# Mutating a minibinder against a PALP domain protein

The target was a bacterial tryptophan synthase beta chain-like PALP domain-containing protein.

Target sequence: MDIRPDILSAIGDTPLVRLARVHPPGNLVAKVESMNPGGSIKERIGLGMIERAERMGLLHPGDTIVEPTSGNTGVGLAMVAALRGYRLIAVMADKQSKEKQDLLRAYGAEVVVCPTAVAPDDPRSYYSVAAELASRPGHFRPDQYSNPANPDAHYRTTGPEIWRQTDGQIGVLVAGVGTGGTITGVARFLKEQNPDVRIVGVDPRGSIFTATGPADVTAYLTEGVGEDFWPDTFDRALVDEYEVVTDGEAFAMTRRVTREEGILVGGSGGMAIEGALRVARRMPAELVVVVVPDGGRNYLSKIFDDAWMRDHGFGEGT

Starting binder sequence: MEELSSRERFIRALARNYRRFLVDDRGRPPLGPEDFRSWSDEELAELWEEVVEAYDEHLRRRRRRR

Predicted structure:
Amino acid sequence: MDIRPDILSAIGDTPLVRLARVHPPGNLVAKVESMNPGGSIKERIGLGMIERAERMGLLHPGDTIVEPTSGNTGVGLAMVAALRGYRLIAVMADKQSKEKQDLLRAYGAEVVVCPTAVAPDDPRSYYSVAAELASRPGHFRPDQYSNPANPDAHYRTTGPEIWRQTDGQIGVLVAGVGTGGTITGVARFLKEQNPDVRIVGVDPRGSIFTATGPADVTAYLTEGVGEDFWPDTFDRALVDEYEVVTDGEAFAMTRRVTREEGILVGGSGGMAIEGALRVARRMPAELVVVVVPDGGRNYLSKIFDDAWMRDHGFGEGT
Amino acid sequence: MEELSSRERFIRALARNYRRFLVDDRGRPPLGPEDFRSWSDEELAELWEEVVEAYDEHLRRRRRRR
């Protein structure tokens, strides 16, 4: 019988899907992480960080997990907490949608909402609130931006999957950078197998990861990627080159892939695919694998809403 | 109309990462955004390169400890 013991065993082994419609030469392939049971790549690290904490004696039955998060990592942690008997407190900025809050509550998480419009060191900020909660006895903060279990989850699962699924023929890995855990863990594994595999990071315009001076840090809307600080989970030495993608380019590709390939991707997925398409065009002999981190269901009122797009300056392209 | 200029956003990112990788890790003077606002763009970019190098060294130290 092929019966999984629980839903955590269904995390990973996501499909590779050829994007032959947006790229007819056919050397561009998507790793579709929205097909994880919680809808994103982040369940891999939610499981990995909790398992590491258990092995290291940092997390005990009945303990509370605290994570400042606005998104997919919270869902990944909530799934594991529900099955392993932990409490979860997700600490969120008040700019996050009620739908994101309600999803976490549906998994049984407590949601603590903090004001966005305060300094990071203000006691009311979600950084300060999360730190205070995590300092309490029986409380544990995984901290996806510093936890080595983040890139390690990808080294142990995502990388090997891609290598096997391409029969070792992958020439280029393309991934967006948020924590850097995905690109770091996958790149580490792939380069151990074949040091000639090229690693391409995709950065939203305005993020610090590709910035060199005062003109390079701007506001951007693409969620789940880019940062204004350097995370511990991103090994820049493994990245061979970068593609910089604007919000307009990312969102146009998000809508295009969804319509033309039937894959409902999120904004960071469109960003990564736009970057990967540029690579696939200039390297037509290489098999290009792009990591698509989540689905578009959380963006139906945003990227997929024409009024929202117009209100934010993303009109019909001419 | 713009909430923050690119220069101000850069200064805030610089100050945050300078504090972590040069002040906290290496004992450099505790400069912050108010100090950096008077600097030239060239001076800011040069310090940014130093922060990125310090960050890369921080990562190498963490990997050796693990």
């Amino acid at each position: 019988m092929d019966i999984r013991p629980d839903i955590l065993s269904a995390i990973g082994d996501t499909p590779l899907v050829r994007l032959a419609r947006v790229h007819p030469p056919g050397n561009l392939v998507a790793k579709v992480e929205s097909m994880n049971p919680g809808g994103s790549i982040k369940e891999r690290i939610g499981l990995g960080m909790i398992e590491r904490a258990e092995r290291m004696g940092l997390l005990h039955p009945g303990d509370t997990i605290v994570e400042p998060t606005s998104g997919n990592t919270g869902v990944g942690l909530a799934m594991v907490a529900a099955l392993r008997g932990y409490r979860l407190i997700a600490v969120m900025a008040d700019k996050q949608s009620k739908e994101k809050q309600d999803l976490l509550r549906a998994y049984g998480a407590e949601v603590v909402v903090c004001p966005t419009a305060v300094a990071p060191d203000d006691p009311r900020s979600y950084y300060s609130v999360a730190a205070e909660l995590a300092s309490r006895p029986g409380h544990f903060r995984p901290d996806q931006y510093s936890n080595p279990a983040n890139p390690d989850a990808h080294y142990r699962t995502t990388g090997p999957e891609i290598w096997r699924q391409t029969d070792g023929q992958i020439g280029v890995l393309v991934a967006g950078v948020g924590t850097g855990g995905t690109i770091t863990g996958v790149a580490r594994f792939l380069k151990e197998q074949n040091p000639d595999v090229r690693i391409v990071g995709v950065d939203p315009r305005g993020s610090i990861f590709t910035a060199t001076g005062p003109a390079d840090v701007t506001a951007y809307l693409t969620e789940g990627v880019g940062e204004d600080f350097w995370p511990d989970t991103f090994d820049r030495a493994l990245v061979d080159e970068y593609e910089v993608v604007t919000d307009g380019e990312a969102f146009a590709m998000t809508r295009r892939v969804t319509r033309e390939e039937g894959i409902l991707v999120g904004g960071s997925g469109g960003m990564a695919i736009e970057g990967a398409l540029r690579v696939a065009r200039r390297m037509p002999a290489e098999l290009v694998v792009v990591v698509v981190p989540d689905g578009g269901r959380n963006y139906l009122s945003k990227i997929f809403d024409d009024a929202w797009m117009r209100d934010h300056g993303f009109g019909e392209g001419t | 109309m713009e909430e923050l200029s690119s220069r101000e956003r850069f200064i805030r990112a610089l100050a945050r990462n300078y504090r972590r990788f040069l002040v906290d890790d290496r004992g450099r003077p505790p400069l912050g955004p108010e100090d950096f606002r008077s600097w030239s763009d060239e001076e800011l970019a040069e310090l940014w390169e130093e922060v990125v190098e310090a960050y890369d060294e921080h990562l190498r130290r963490r990997r050796r400890r693990r």

All structures and outcomes here were computed predictions, with nothing measured in a laboratory.

## Tyrosine 55 to phenylalanine, arginine 63 to tyrosine

The binder's Tyr55, on helix 3, lay against target Trp230, Pro231 and Arg236 and hydrogen-bonded to the backbone of Pro231 and Phe234. Binder Arg63 formed a salt bridge with target Asp235.

Predicted binding was stronger, and this mutant became the incumbent, the best design so far. Phe55 kept the packing without the hydrogen bonds, while Tyr63 touched target Asp235 and bonded to Asp232's backbone. Either mutation could explain the gain.

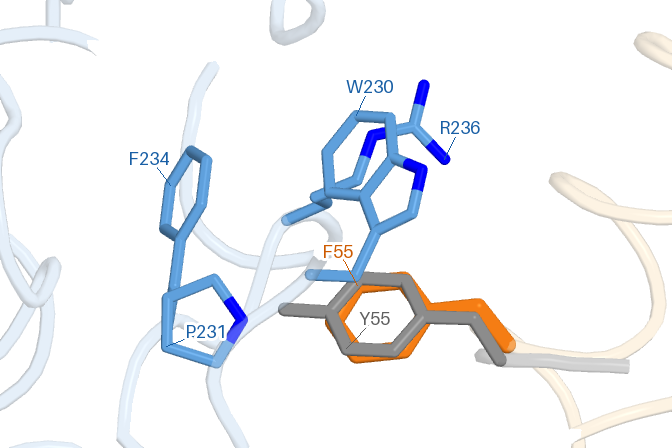
Tyrosine 55 to phenylalanine (old side chain gray, new orange), with target Trp230, Pro231, Phe234 and Arg236 in blue. Throughout, dashed lines are the polar contacts of just the one model drawn; the text goes by what most predictions agree on, which may be fewer bonds.

## Tyrosine 63 to aspartate

The binder's new Tyr63, in contact with target Asp232 and Asp235, was mutated alone.

Predicted affinity was higher, so Asp63 was carried forward. It sat near target Asp235, where like charges should repel. Binder Arg62 gained a hydrogen bond to target Asp232's backbone but lost its packing there and its bond to target Ser146. These contacts do not clearly explain the improvement.

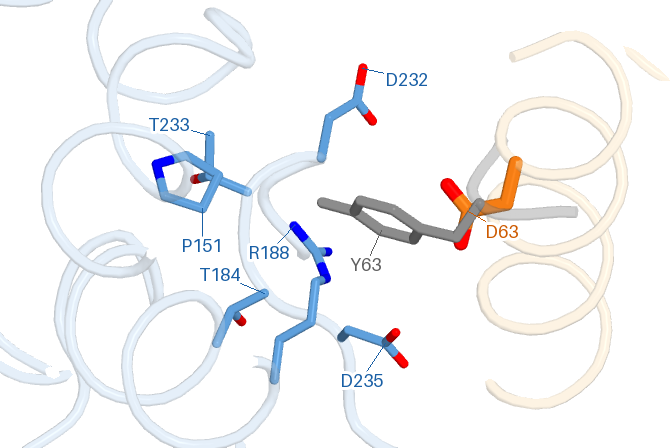
Tyrosine 63 to aspartate, near target Arg188, Asp232 and Asp235.

## Asparagine 17 to glutamate, serine 38 to alanine

On helix 1, binder Asn17 touched target Phe229 and Trp230 and hydrogen-bonded to the backbone of Asp228 and Trp230. Binder Ser38, on helix 2, had no lasting target contact.

Predicted binding was essentially unchanged, and the incumbent stayed. Glu17 kept those contacts except the bond to Asp228, plausibly because a carboxylate cannot donate hydrogen bonds. Ala38 remained outside the interface.

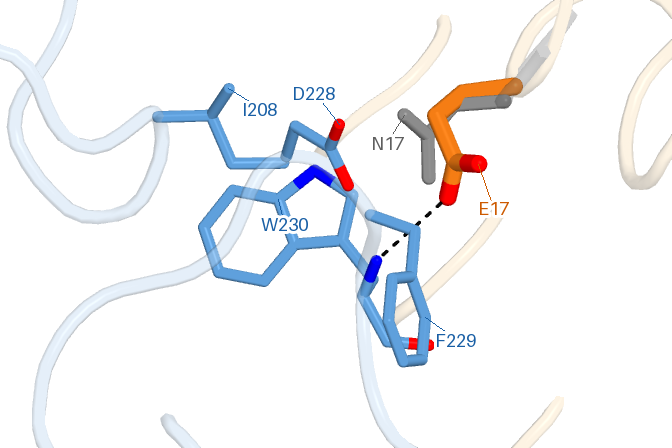
Asparagine 17 to glutamate, beside target Asp228, Phe229 and Trp230.

## Phenylalanine 10 to isoleucine, alanine 13 to valine

In the binder's first helix, Phe10 covered target loop residues Gly213, Pro214 and Val217, while Ala13 touched target Asp228.

The mutant was expected to be a far weaker binder and was dropped. It could not be placed reliably on the target, leaving its contacts unknown. Losing a flat ring against proline may have hurt, but so may the valine.

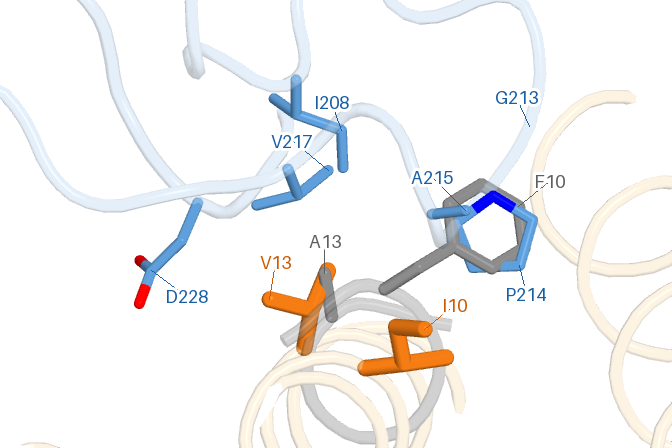
Phenylalanine 10 to isoleucine and alanine 13 to valine, with target Pro214, Val217 and Asp228.

## Alanine 13 to valine, arginine 66 to asparagine

Binder Ala13 rested against target Asp228, and the binder's terminal Arg66 only grazed target Pro148.

Together, these mutations were predicted to impair binding severely. Val13 touched target Ile208 as well as Asp228, Asn66 made no persistent contact, and binder Asn17 lost its packing against target Phe229. Valine, which suits helices poorly and appeared in the previous mutant too, is the likelier cause, though it was never tested alone.

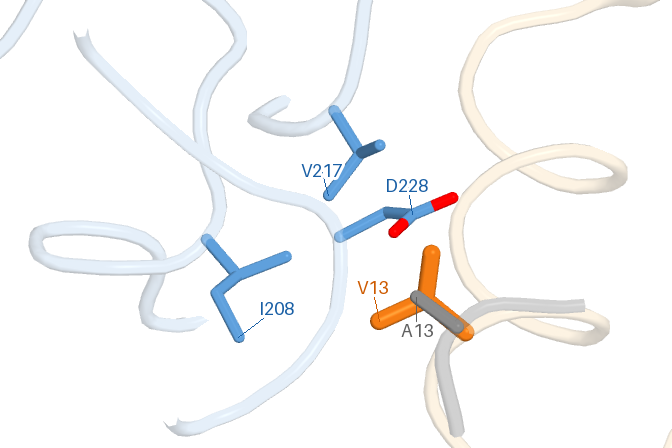
Alanine 13 to valine, near target Ile208, Val217 and Asp228.

## Arginine 16 to histidine, phenylalanine 55 to leucine

Binder Arg16, on helix 1, formed a salt bridge with target Asp228 and touched Phe229. Binder Phe55 lay against target Trp230, Pro231 and Arg236.

Predicted affinity was much lower than the incumbent's. His16 kept only the Phe229 contact, Leu55 no longer reached Pro231, and binder Arg7 let go of target Pro214. Lost charge pairing and thinner packing may both have contributed.

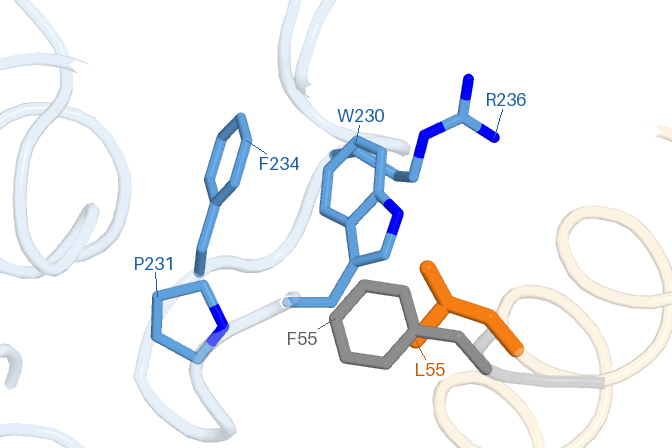
Phenylalanine 55 to leucine, beside target Trp230, Pro231 and Arg236.

## Phenylalanine 55 to tryptophan, aspartate 56 to glutamate

Binder Phe55 met target Trp230, Pro231 and Arg236, while its neighbor Asp56 both packed and formed a salt bridge with that arginine.

Predicted binding was much weaker, so the incumbent stood. Trp55 shifted its packing from target Pro231 to Phe234 and hydrogen-bonded to Pro231's backbone. Glu56 retained only the salt bridge. The larger side chains may have fitted this loop poorly.

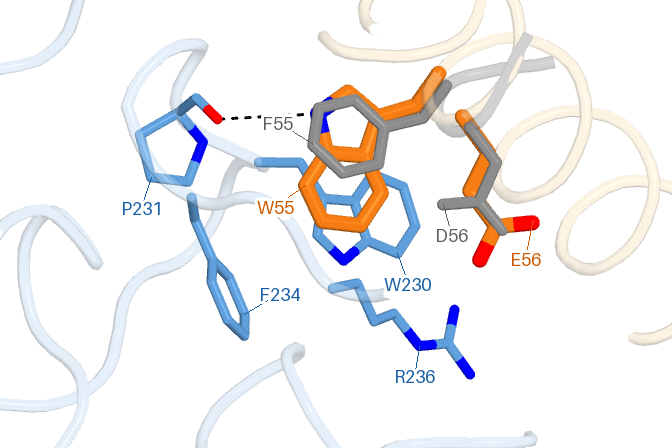
Phenylalanine 55 to tryptophan and aspartate 56 to glutamate, with target Trp230, Pro231, Phe234 and Arg236.

## Phenylalanine 10 to methionine, tryptophan 48 to tyrosine

Binder Phe10 covered target Gly213, Pro214 and Val217. From helix 3, binder Trp48 touched target Ile208, Thr212 and Trp230 and hydrogen-bonded to Ala211's backbone.

This pair was predicted to impair binding greatly, and no trustworthy bound arrangement emerged. The original rings may anchor the binder on these loops, although their separate contributions are unknown.

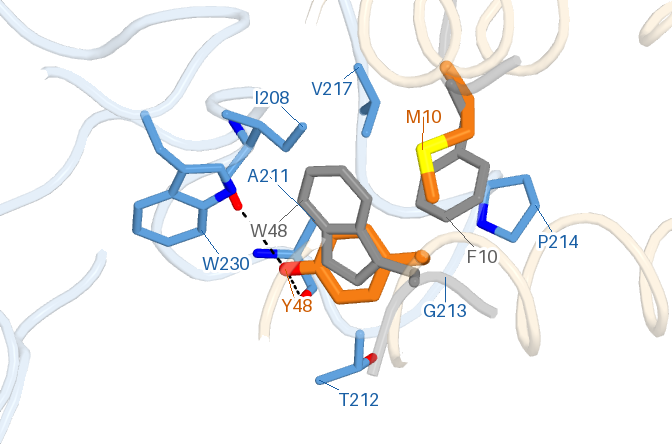
Tryptophan 48 to tyrosine and phenylalanine 10 to methionine, with target Ile208, Pro214 and Trp230.

## Asparagine 17 to glutamate, leucine 59 to isoleucine

Binder Asn17 engaged target Asp228, Phe229 and Trp230. On helix 3, binder Leu59 leaned on target Asp232 and Asp235.

The combination was predicted to improve binding and became the incumbent. Ile59 kept leucine's partners. Glu17 again lost the bond to Asp228's backbone, but binder Arg16 now bonded there. Since Glu17 had brought no gain alongside Ala38, the benefit probably came from Ile59 or the pairing.

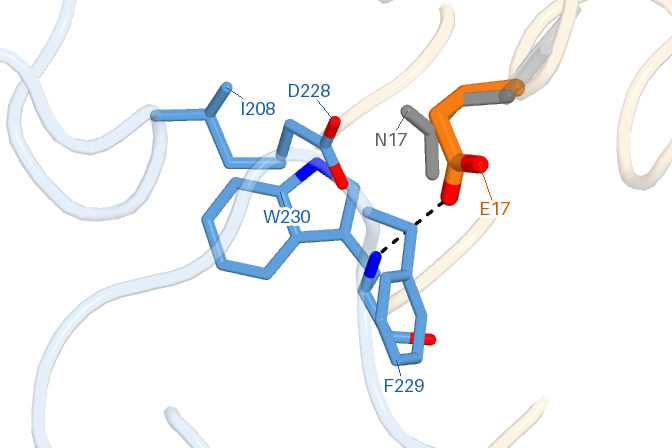
Asparagine 17 to glutamate, with target Ile208, Asp228, Phe229 and Trp230.

## Leucine 47 to methionine, aspartate 63 to tyrosine

In the binder's third helix, Leu47 had no stable target contact, and Asp63 sat near target Asp235.

Predicted affinity was about the same, so neither mutation was kept. Met47 stayed out of contact, while Tyr63 touched target Arg188 and Asp235 and bonded to Asp232's backbone. Aspartate's earlier advantage may therefore depend on the surrounding sequence.

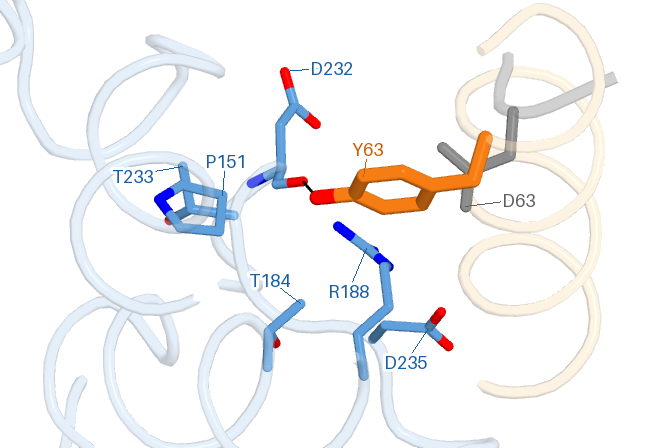
Aspartate 63 to tyrosine, near target Arg188, Asp232 and Asp235.

## Alanine 13 to isoleucine, histidine 58 to tyrosine

Binder Ala13 now only brushed target Ile208 and Asp228. Binder His58, on helix 3, hydrogen-bonded to target Asp232.

The mutant was expected to bind about as well as the incumbent, which stayed. Ile13 packed against both of alanine's neighbors, and Tyr58 kept the hydrogen bond while adding packing. Isoleucine is branched like valine and larger, so bulk or branching alone cannot explain the Val13 results.

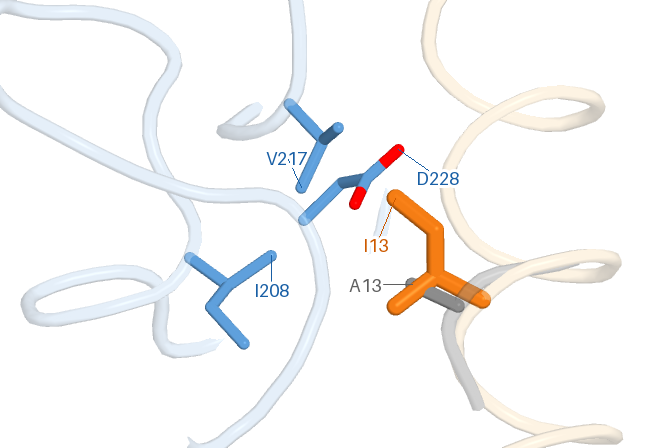
Alanine 13 to isoleucine, beside target Ile208, Val217 and Asp228.

## Valine 52 to isoleucine, aspartate 63 to tyrosine

On helix 3, binder Val52 touched target Trp230 and Arg236, while binder Asp63 lay near target Asp235.

Predicted binding hardly moved, leaving the incumbent in place. Ile52 kept only the Trp230 contact, and Tyr63 rested on target Arg188. Removing the like-charge pair again brought no evident benefit.

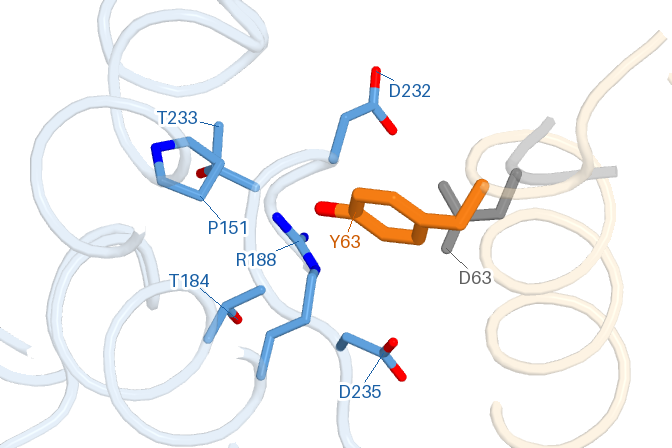
Aspartate 63 to tyrosine, with target Arg188, Asp232 and Asp235.

## Arginine 7 to glutamate, valine 52 to leucine

Binder Arg7, on helix 1, touched target Pro214 and shared a backbone hydrogen bond with it. Binder Val52 met target Trp230 and Arg236.

Predicted affinity was far lower. Both new residues kept those contacts, but binder Trp48 lost its packing against target Trp230. Leucine's shape may have disturbed that aromatic pair, though the charge reversal could also be responsible.

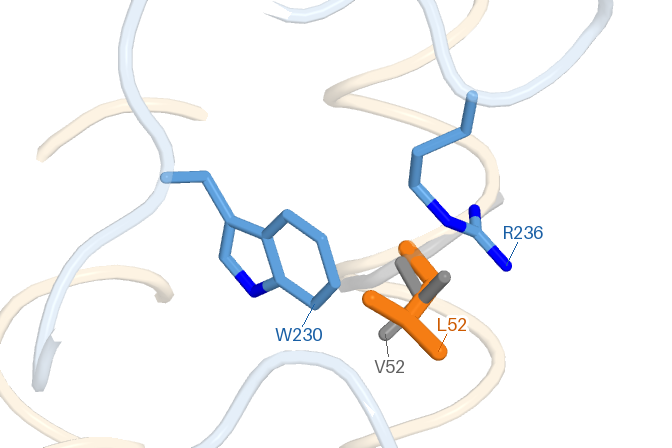
Valine 52 to leucine, beside target Trp230 and Arg236.

## Glutamate 17 to glutamine, phenylalanine 55 to tyrosine

Binder Glu17 touched target Phe229 and Trp230, bonding to the latter's backbone. Binder Phe55 lay against target Trp230, Pro231 and Arg236.

This mutant was expected to be a weaker binder. Gln17 kept glutamate's contacts and Tyr55 regained its original hydrogen bonds, but binder Arg16 lost its packing and backbone bond with target Asp228. That loss, or the cost of stripping water from a hydroxyl, may have outweighed the added bonds.

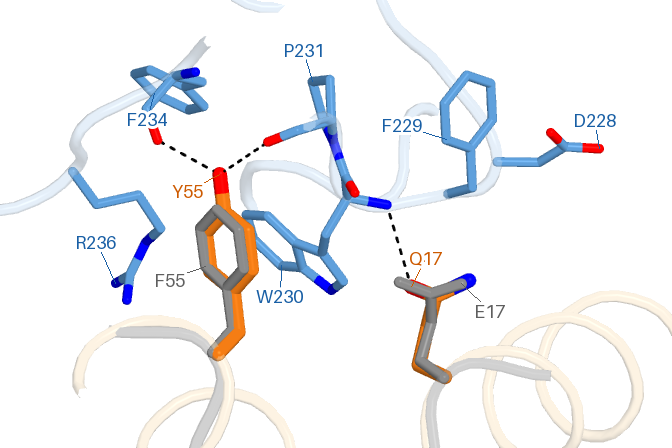
Phenylalanine 55 to tyrosine and glutamate 17 to glutamine, with target Asp228, Trp230, Pro231 and Phe234.

## The final design and what the predictions favor

The best design carried asparagine 17 to glutamate, tyrosine 55 to phenylalanine, leucine 59 to isoleucine and arginine 63 to aspartate. Its interface was confidently modelled, and its predicted binding was far stronger than the starting binder's.

Final sequence: MEELSSRERFIRALAREYRRFLVDDRGRPPLGPEDFRSWSDEELAELWEEVVEAFDEHIRRRDRRR

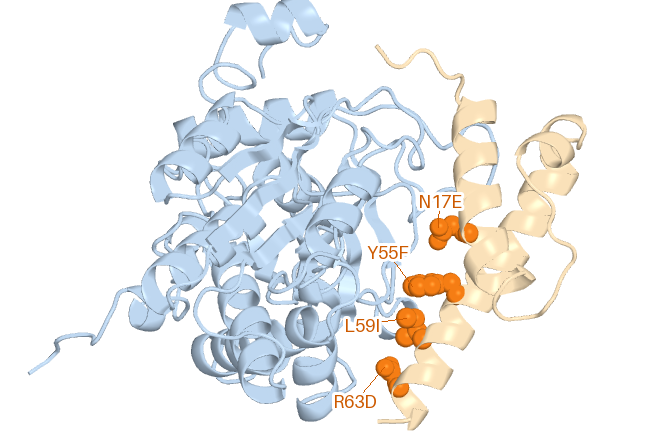
The final complex, with the target pale blue, the binder pale orange and the mutated side chains as orange spheres.

The predictions favor aromatic and compact hydrophobic side chains against the target's loops: binder Phe10 over target Pro214, and binder Trp48, Val52 and Phe55 around target Trp230. They also favor keeping salt bridges from binder Arg16, Arg20 and Asp56 to target Asp228, Asp232 and Arg236, respectively. Binder Glu17 and Ile59 did well together, and position 63 accepted aspartate or tyrosine.

Most mutations came in pairs, so individual warnings are tentative. In the binder, the predictions argue against replacing Phe10, Arg16 or Trp48, placing valine at 13 or leucine at 52, and shrinking or enlarging Phe55, even when doing so adds hydrogen bonds.